# A minibinder against a Burkholderiaceae cupin protein

The target was a quercetin dioxygenase-like cupin family protein from Burkholderiaceae, possibly a single domain of the full protein. The site considered here comprised several of its β-strands and the loops around them.

Target sequence: MGYFLGPEKGSVTRADHRTYFGLDDSGSLFARLTNIDGDNQMEAILVRMPPGQKRSEIATRASEQLIHVLSGEITLTLECRDFLLSKGDCAQYKSKVPHAWENSSQGEATILWIGTPKLL

Starting minibinder, 92 residues: GIKPYKLELGDIVIPVEVETDDDEKVANVDQEVKVGDKVVYLAVKIRIVNPPKPSDEELDKQLLFEIVFALLNKLDDVVDFDTEDIKLYEIN

Predicted starting complex, target first:
């Protein structure tokens, strides 16, 4: 009666109706791709950045991060060096390293943002 | 329109105003909160695009999580709660 075991609720998320979140007056939108409950050791967030949007450092619980550009392009600044990343490009860095990303292109950029133990 | 909610974080009660538009919900907190001997001023706006249906328990959890996360980013290290200790209520 209490012995059925299945995947934890929220283990699978679907793209066809995705809820996005924005903070304050930022134009960037975020969608959690991973389970919001429980004591997970990894979090993934889809980030949609309109043209001209900047993401300065914000507080994050992650000690290490990875970003992967799914579409469009962004400029990643790491330790005051700029790197233009386009579709397929990836960057991994520790959160304590000064970092920022910016979409200075004319189209929307979509980024997969992953962190451990958590991002937000 | 604008509906009042309250967010409980253990013994702390924070009023939250939620405005619903066509395909967005905006949660707004503009409140001083006393935590122990400290007083913290919270000014946070959270936009939720394509919100889940209002009758869905998952919507309540998602909205609650985003509000709590935004508040944690504003409340130094004074708030340490399990998600199960956090409750969001619409005030009728």
């Amino acid at each position: 009666m209490g012995y059925f075991l299945g995947p934890e609720k929220g283990s699978v998320t679907r793209a066809d109706h995705r809820t996005y979140f924005g903070l304050d007056d930022s134009g960037s939108l975020f969608a959690r791709l991973t389970n919001i409950d429980g004591d997970n050791q990894m979090e993934a967030i889809l980030v949609r950045m309109p043209p001209g949007q900047k993401r300065s450092e914000i507080a994050t619980r992650a000690s290490e991060q990875l970003i992967h550009v799914l579409s469009g392009e962004i400029t990643l600044t790491l330790e005051c060096r700029d790197f233009l990343l386009s579709k397929g490009d990836c960057a991994q860095y520790k959160s304590k390293v000064p970092h920022a990303w910016e979409n200075s292109s004319q189209g929307e950029a979509t980024i997969l943002w992953i962190g451990t133990p958590k991002l937000l | 329109g604008i509906k009042p909610y309250k967010l409980e974080l253990g013994d702390i009660v924070i009023p939250v105003e939620v405005e619903t538009d066509d395909d967005e919900k905006v949660a707004n907190v503009d409140q001083e909160v006393k935590v122990g001997d400290k007083v913290v001023y919270l000014a946070v706006k959270i936009r939720i695009v394509n919100p889940p249906k209002p009758s869905d328990e998952e919507l309540d959890k998602q909205l609650l999580f985003e509000i709590v996360f935004a508040l944690l980013n504003k409340l130094d290290d004074v708030v340490d709660f399990d998600t199960e200790d956090i409750k969001l209520y619409e005030i009728n």

All structures and binding changes described here were computed, and none was measured in an experiment. Each variant was made from the running best and compared with it. At first this was the starting design, which had no reliably predicted position on the target. Replacements always refer to the binder.

## Strand 4, the adjoining loop and helix 1

Variant 1 combined K45->P and R47->Q in strand 4 with F65->M in helix 1, and was predicted to impair binding. Proline lacks the backbone NH used in strand pairing, but neither design had a dependable placement in which to check that explanation.

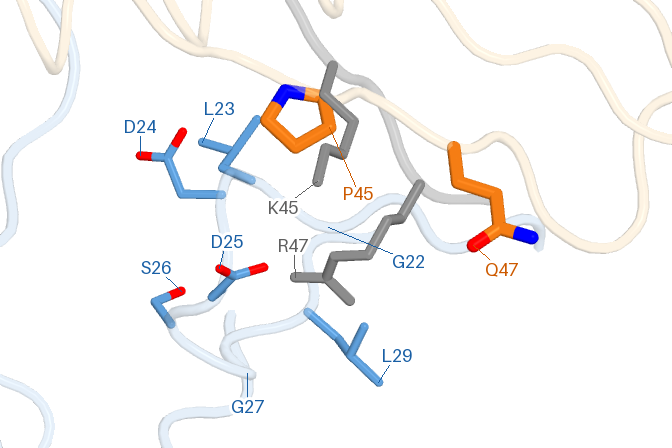
R47->Q and K45->P near target G22, L23 and D24, with old side chains in gray, new ones in orange and target residues in blue. Each close-up shows one of several predicted models, with close polar atoms joined by dashes; the discussion ignores those that don't recur across predictions.

Variant 2 carried K45->R and I46->Y in the strand and E57->Q in the helix, a set predicted to be tolerated without any gain. None of the new side chains made lasting contact with the target, and they were not kept.

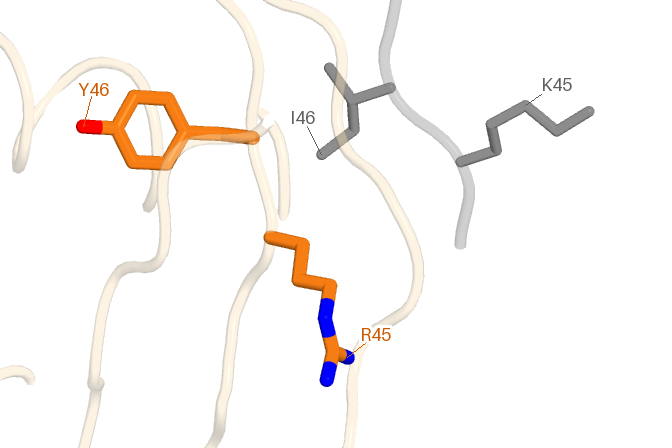
K45->R and I46->Y, with the old binder laid onto the new pose and no target residue near enough to draw.

With R47->L in the strand and E66->R and N73->H in the helix, variant 3 had weaker predicted binding. It removed one charge and reversed another, but its position was too uncertain to tie the loss to either.

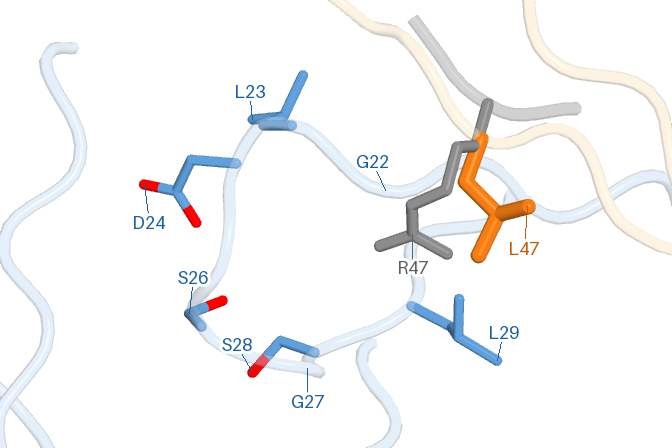
R47->L near target G22, L23, D24 and L29.

Variant 4 joined P52->H in the loop after strand 4 to E57->Q and F65->D in the helix, and was computed to be unfavorable. Trading an aromatic ring for a carboxylate may have removed useful hydrophobic surface, although no trustworthy contacts showed this.

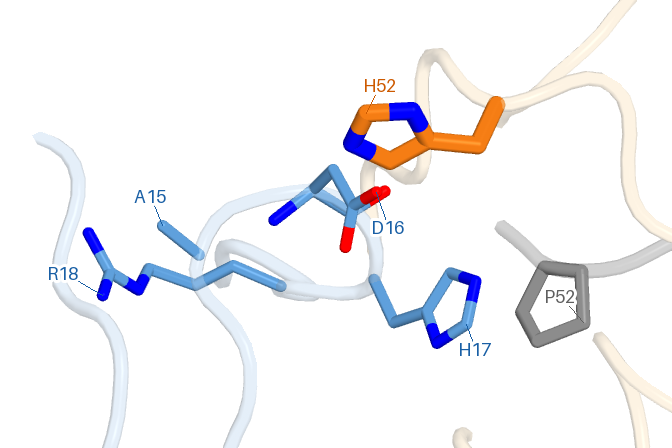
P52->H near target D16, H17 and R18, with the old binder laid onto the new pose.

In variant 5, I46->N in the strand with K61->Y and N73->V in the helix was predicted to be damaging. The binder again found no definite placement, leaving the cause open.

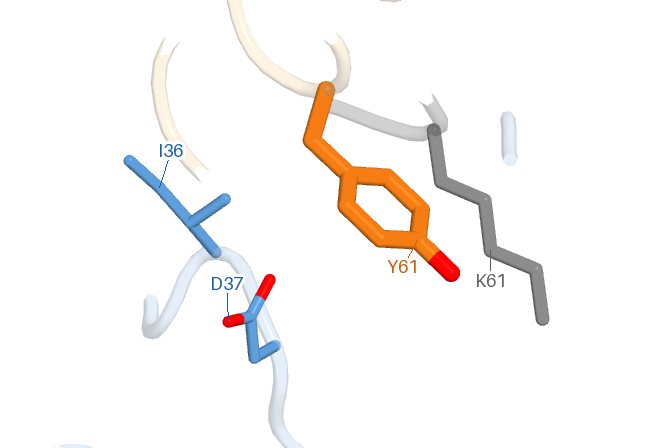
K61->Y near target I36 and D37, with the old binder superimposed on the new pose.

## Strand 4 and the length of the helix

Variant 6 introduced I48->K in the strand and K61->V and L72->K in the helix, and predicted binding was weaker. Two hydrophobic side chains became charged, which can disturb a fold or an interface, but the model was too uncertain to show either.

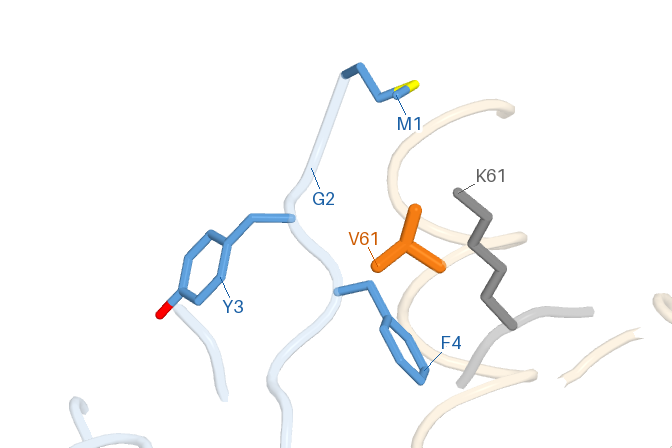
K61->V near target M1, Y3 and F4, with the old binder laid onto the new pose.

Variant 7, with I48->V in the strand, N50->I in the loop and F69->K in the helix, was computed to be probably unfavorable. There were no dependable contacts to explain this tentative loss.

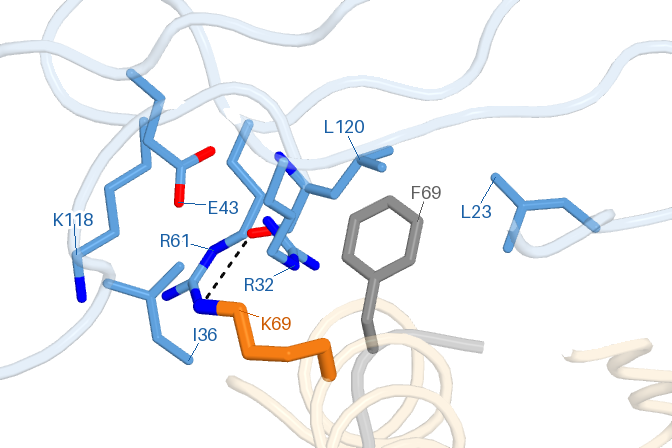
F69->K near target L23, R32, E43 and L120.

The replacements in variant 8, I46->L and R47->P in the strand and E58->K in the helix, were predicted to leave binding about unchanged. Binder L46 grazed target G22 and binder K58 lay against target D37, while binder P47 had no consistent partner. These contacts brought no net benefit, so the starting design remained the running best.

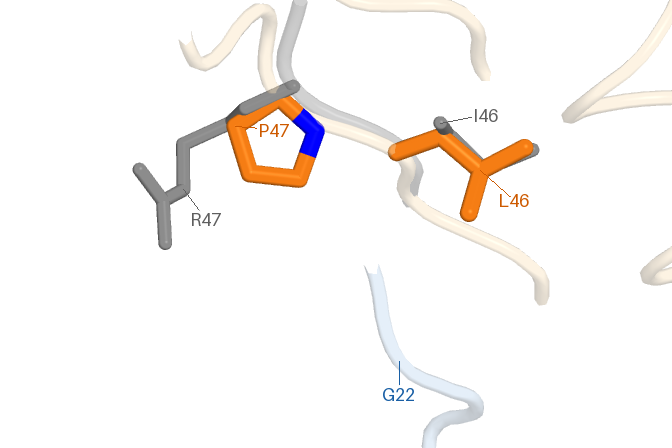
R47->P and I46->L near target G22, with the old binder laid onto the new pose.

Variant 9 paired A43->V in the strand with E66->D and L72->K in the helix, and was predicted to impair binding. As in variant 6, lysine at position 72 accompanied a loss, but its role was not isolated and the binder's placement stayed unresolved.

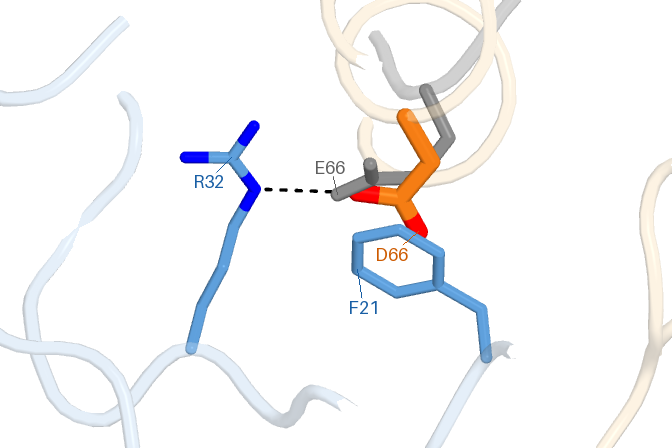
E66->D near target F21 and R32.

For variant 10, P52->E in the loop with K61->M and N73->M in the helix was computed to be unfavorable. The two flexible, hydrophobic methionines did not produce a defined interface, and the loss went unexplained.

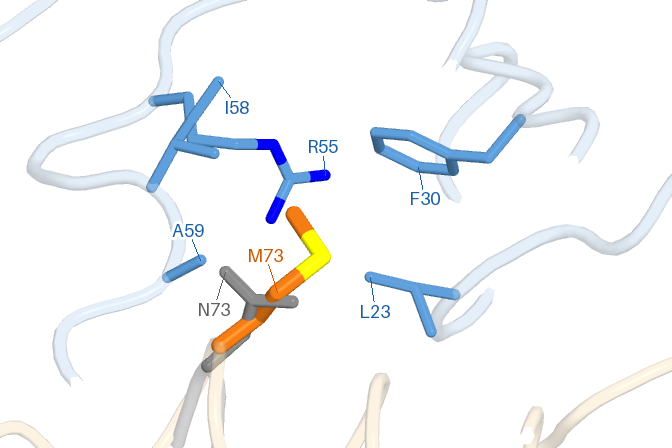
N73->M near target L23, F30, I58 and A59, with the old binder superimposed on the new pose.

Variant 11 combined D37->G in a loop, V44->R in the strand and L72->M in the helix, and was predicted to improve binding greatly. The binder now had a defined position. Its R44 lay against target L23 and formed salt bridges with target D24 and D25, an acidic pair well suited to a long, positive side chain. Binder M72 rested against target A59, R61 and L119, while binder G37 had no regular contact.

The arginine and methionine may have anchored the strand and helix respectively, though no replacement was tested alone. All three were carried forward in the new running best.

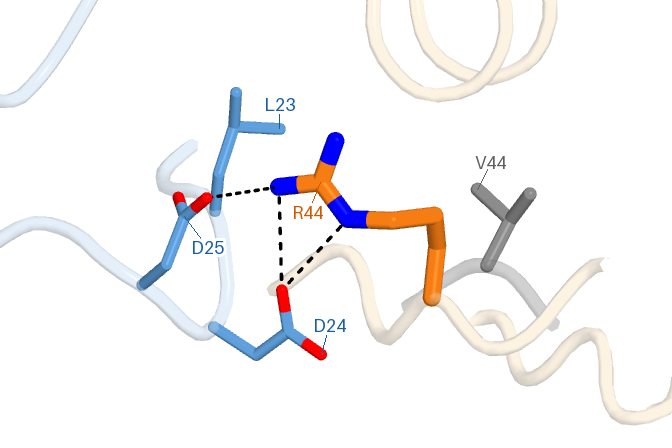
V44->R beside target L23, D24 and D25.

Variant 12 made K45->E in the strand and F69->L and A70->G in the helix, and predicted binding was much weaker. In the running best, binder K45 had hydrogen-bonded through its backbone to target D24, and binder A70 had just reached target L23. Binder F69 had nestled among target F21, L23, F30, I45, I58, A59 and L119.

The variant lost this defined placement and was dropped. Plausibly, glutamate was repelled by target D24, leucine underfilled the hydrophobic pocket, or glycine loosened the helix.

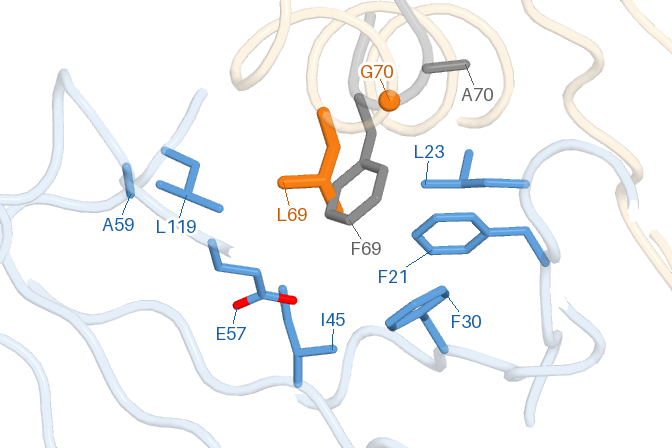
F69->L and A70->G near target F21, L23, F30 and L119.

## The middle of the helix

In variant 13, V49->Y in the strand with F65->Y and E66->T in the helix was predicted to be advantageous. Binder Y49 kept the backbone hydrogen bond to target Y20 and added packing against target Y20 and L29. Binder Y65 retained the ring's contacts with target F21, R32, L119 and L120, and hydrogen-bonded to target E43, which phenylalanine had only touched. Binder T66, like the glutamate before it, leaned on target F21.

Elsewhere, binder Q62 gained contact with target T19, and the backbone of binder F81 gained a hydrogen bond to target R61. Tyrosine seemed to suit position 65 by offering a ring to nonpolar neighbors and a hydroxyl to the carboxylate, but its share of the gain was not isolated. All three replacements joined the running best.

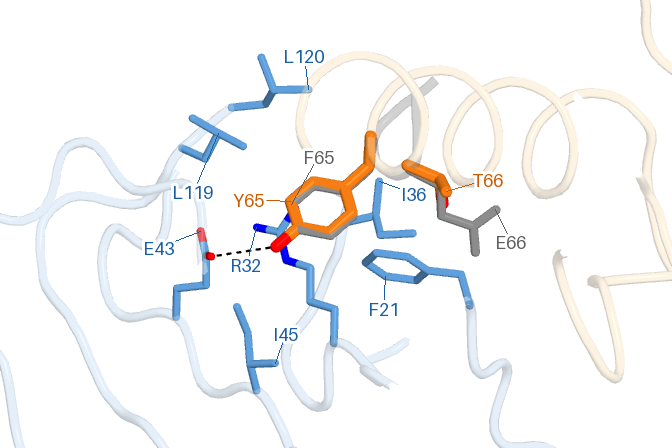
F65->Y and E66->T near target F21, R32, E43, L119 and L120.

Variant 14 placed F69->H, A70->L and N73->R along the helix and was computed to be strongly unfavorable. The binder shifted, and its H69 touched target L120 in place of the pocket that phenylalanine had occupied. Binder L70 and R73 met target I58 and A59 respectively, replacing faint contacts with target L23 and E57.

Binder I46 and Y65 both lost target F21, and binder K61 lost its salt bridge to target D37. A more polar ring and bulkier neighbors may together have unseated the helix.

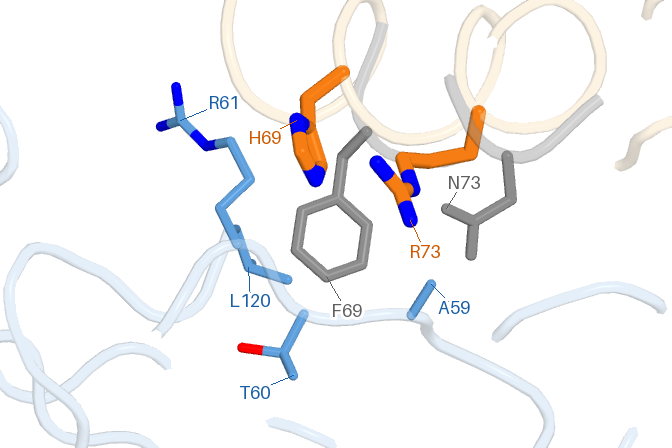
F69->H and N73->R near target A59, T60, R61 and L120, with the old binder laid onto the new pose.

Variant 15 carried N50->H in the loop with Y65->H and F69->W in the helix, and was predicted to impair binding. Binder W69 kept the pocket contacts and added a hydrogen bond to the backbone of target A59. However, binder H50 only brushed target T19, whereas asparagine had hydrogen-bonded to target R18 and T19. Binder H65 touched just target I36 and L120, without the bond to target E43.

Binder R47 gained a salt bridge to target D25 and binder P51 reached target H17 and T19, while binder I46 lost target F21 and binder Q62 lost target T19. The losses at positions 50 and 65 may have outweighed the gains, leaving the value of tryptophan undecided.

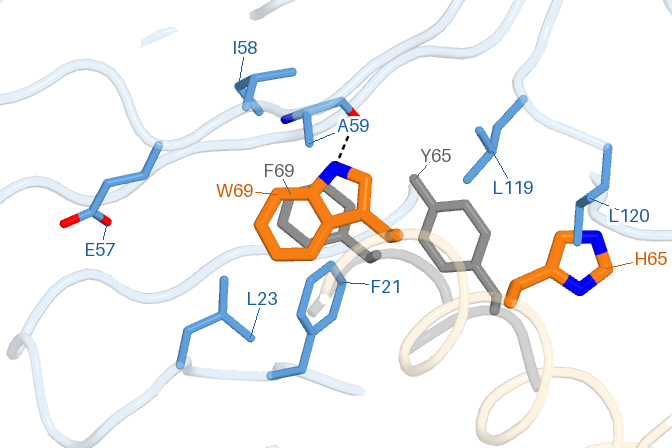
F69->W and Y65->H near target F21, L23, A59, L119 and L120.

Variant 16, with I12->K in strand 2 and Y65->F and T66->M in the helix, was predicted to be highly damaging. Binder F65 kept the ring's packing and added target I36, but could not hydrogen-bond to target E43. Binder M66 still touched target F21, and position 12 had no persistent target contact before or after.

Binder N50 gained a hydrogen bond to the backbone of target D16, while binder I46, Q62 and F69 lost target L23, T19 and E57 respectively. The missing hydroxyl may have contributed, but phenylalanine had supported a defined interface in variant 11. Methionine's bulk or an effect of lysine on the binder's fold could also have mattered.

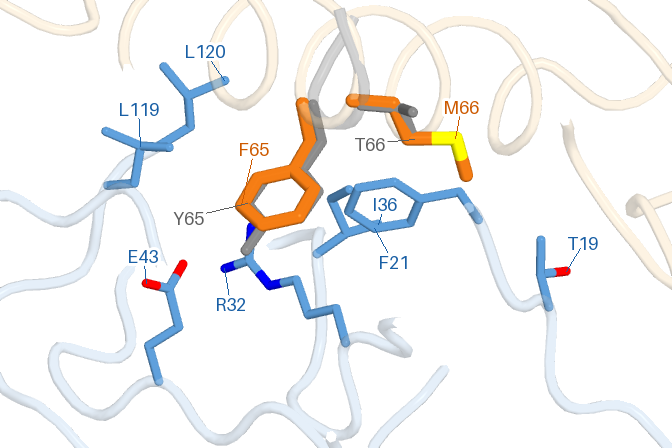
Y65->F and T66->M near target T19, F21, R32 and E43.

## The paired strand and its neighboring helix

Variant 17 brought R44->H and I46->G in the strand together with F69->V in the helix, and predicted binding was far weaker. The running best had a salt bridge from binder R44 to target D24, and its I46 and F69 shared target F21 and L23. The variant could no longer be placed reliably, perhaps because it gave up both a dependable positive charge and much hydrophobic bulk.

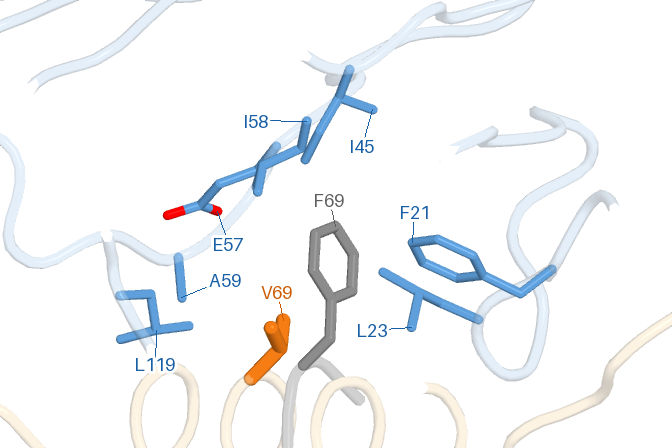
F69->V near target F21, L23, I58 and L119.

In variant 18, R44->K and Y49->F in the strand and F69->L in the helix were predicted to impair binding severely. The positive charge that had faced target D24 and the ring that had met target Y20 and L29 were both conserved, yet no clear binding position survived. Leucine at position 69 had also accompanied the large loss in variant 12, which suggested, without proving, that the pocket preferred an aromatic ring.

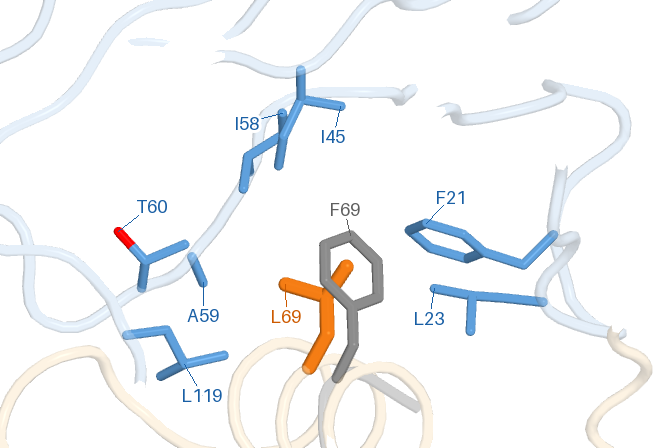
F69->L near target F21, L23, I45, A59 and L119.

Variant 19 combined A43->L and I46->K in the strand with K61->R in the helix, and was computed to be very unfavorable. Previously, binder A43 had skimmed target D24, binder I46 had covered target F21 and L23, and binder K61 had lain against target I36 while forming a salt bridge with target D37. The variant's placement became uncertain. A charge against the hydrophobic pair was a plausible cause, though the other replacements could not be excluded.

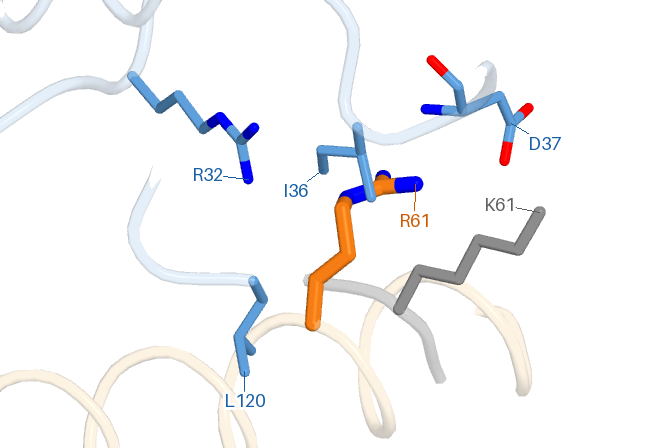
K61->R near target R32, I36, D37 and L120, with the variant laid onto the earlier design's pose.

## The whole interface

Variant 13 was the best design overall, with a confidently modelled interface and much stronger predicted binding than the start. It carried D37->G, V44->R, V49->Y, F65->Y, E66->T and L72->M.

Final sequence: GIKPYKLELGDIVIPVEVETDDDEKVANVDQEVKVGGKVVYLARKIRIYNPPKPSDEELDKQLLYTIVFALMNKLDDVVDFDTEDIKLYEIN

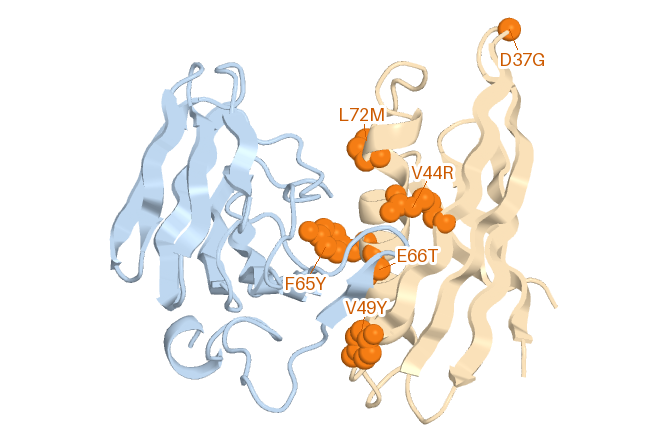
The final complex, with the target in pale blue, the binder in pale orange and side chains that differ from the start as orange spheres.

The predictions favored a binder that paired a strand with the target and laid a helix over the adjacent hydrophobic surface. The backbones of binder K45, R47 and Y49 bonded to those of target D24, G22 and Y20. The favored side chains along this stretch were arginine at 44 for target D24, a hydrophobic residue at 46 for target F21 and L23, tyrosine at 49 for target Y20 and L29, and asparagine at 50 for hydrogen bonds to target R18 and T19.

On the helix, the predictions favored phenylalanine at 69 in the pocket around target F21, L23 and F30, and tyrosine at 65 reaching target E43, with a compact threonine at 66. Nonpolar binder L64, V68 and M72 covered the patch formed by target A59, L119 and L120, while binder E58 and K61 complemented the charges of target K9 and D37.

The predictions disfavored variants with smaller or polar residues at binder position 69, glycine or lysine at 46, an acid at 45, or the loss of arginine at 44 or tyrosine at 65. Because every variant changed several residues together, each of these preferences remained an inference from combined replacements and modelled contacts.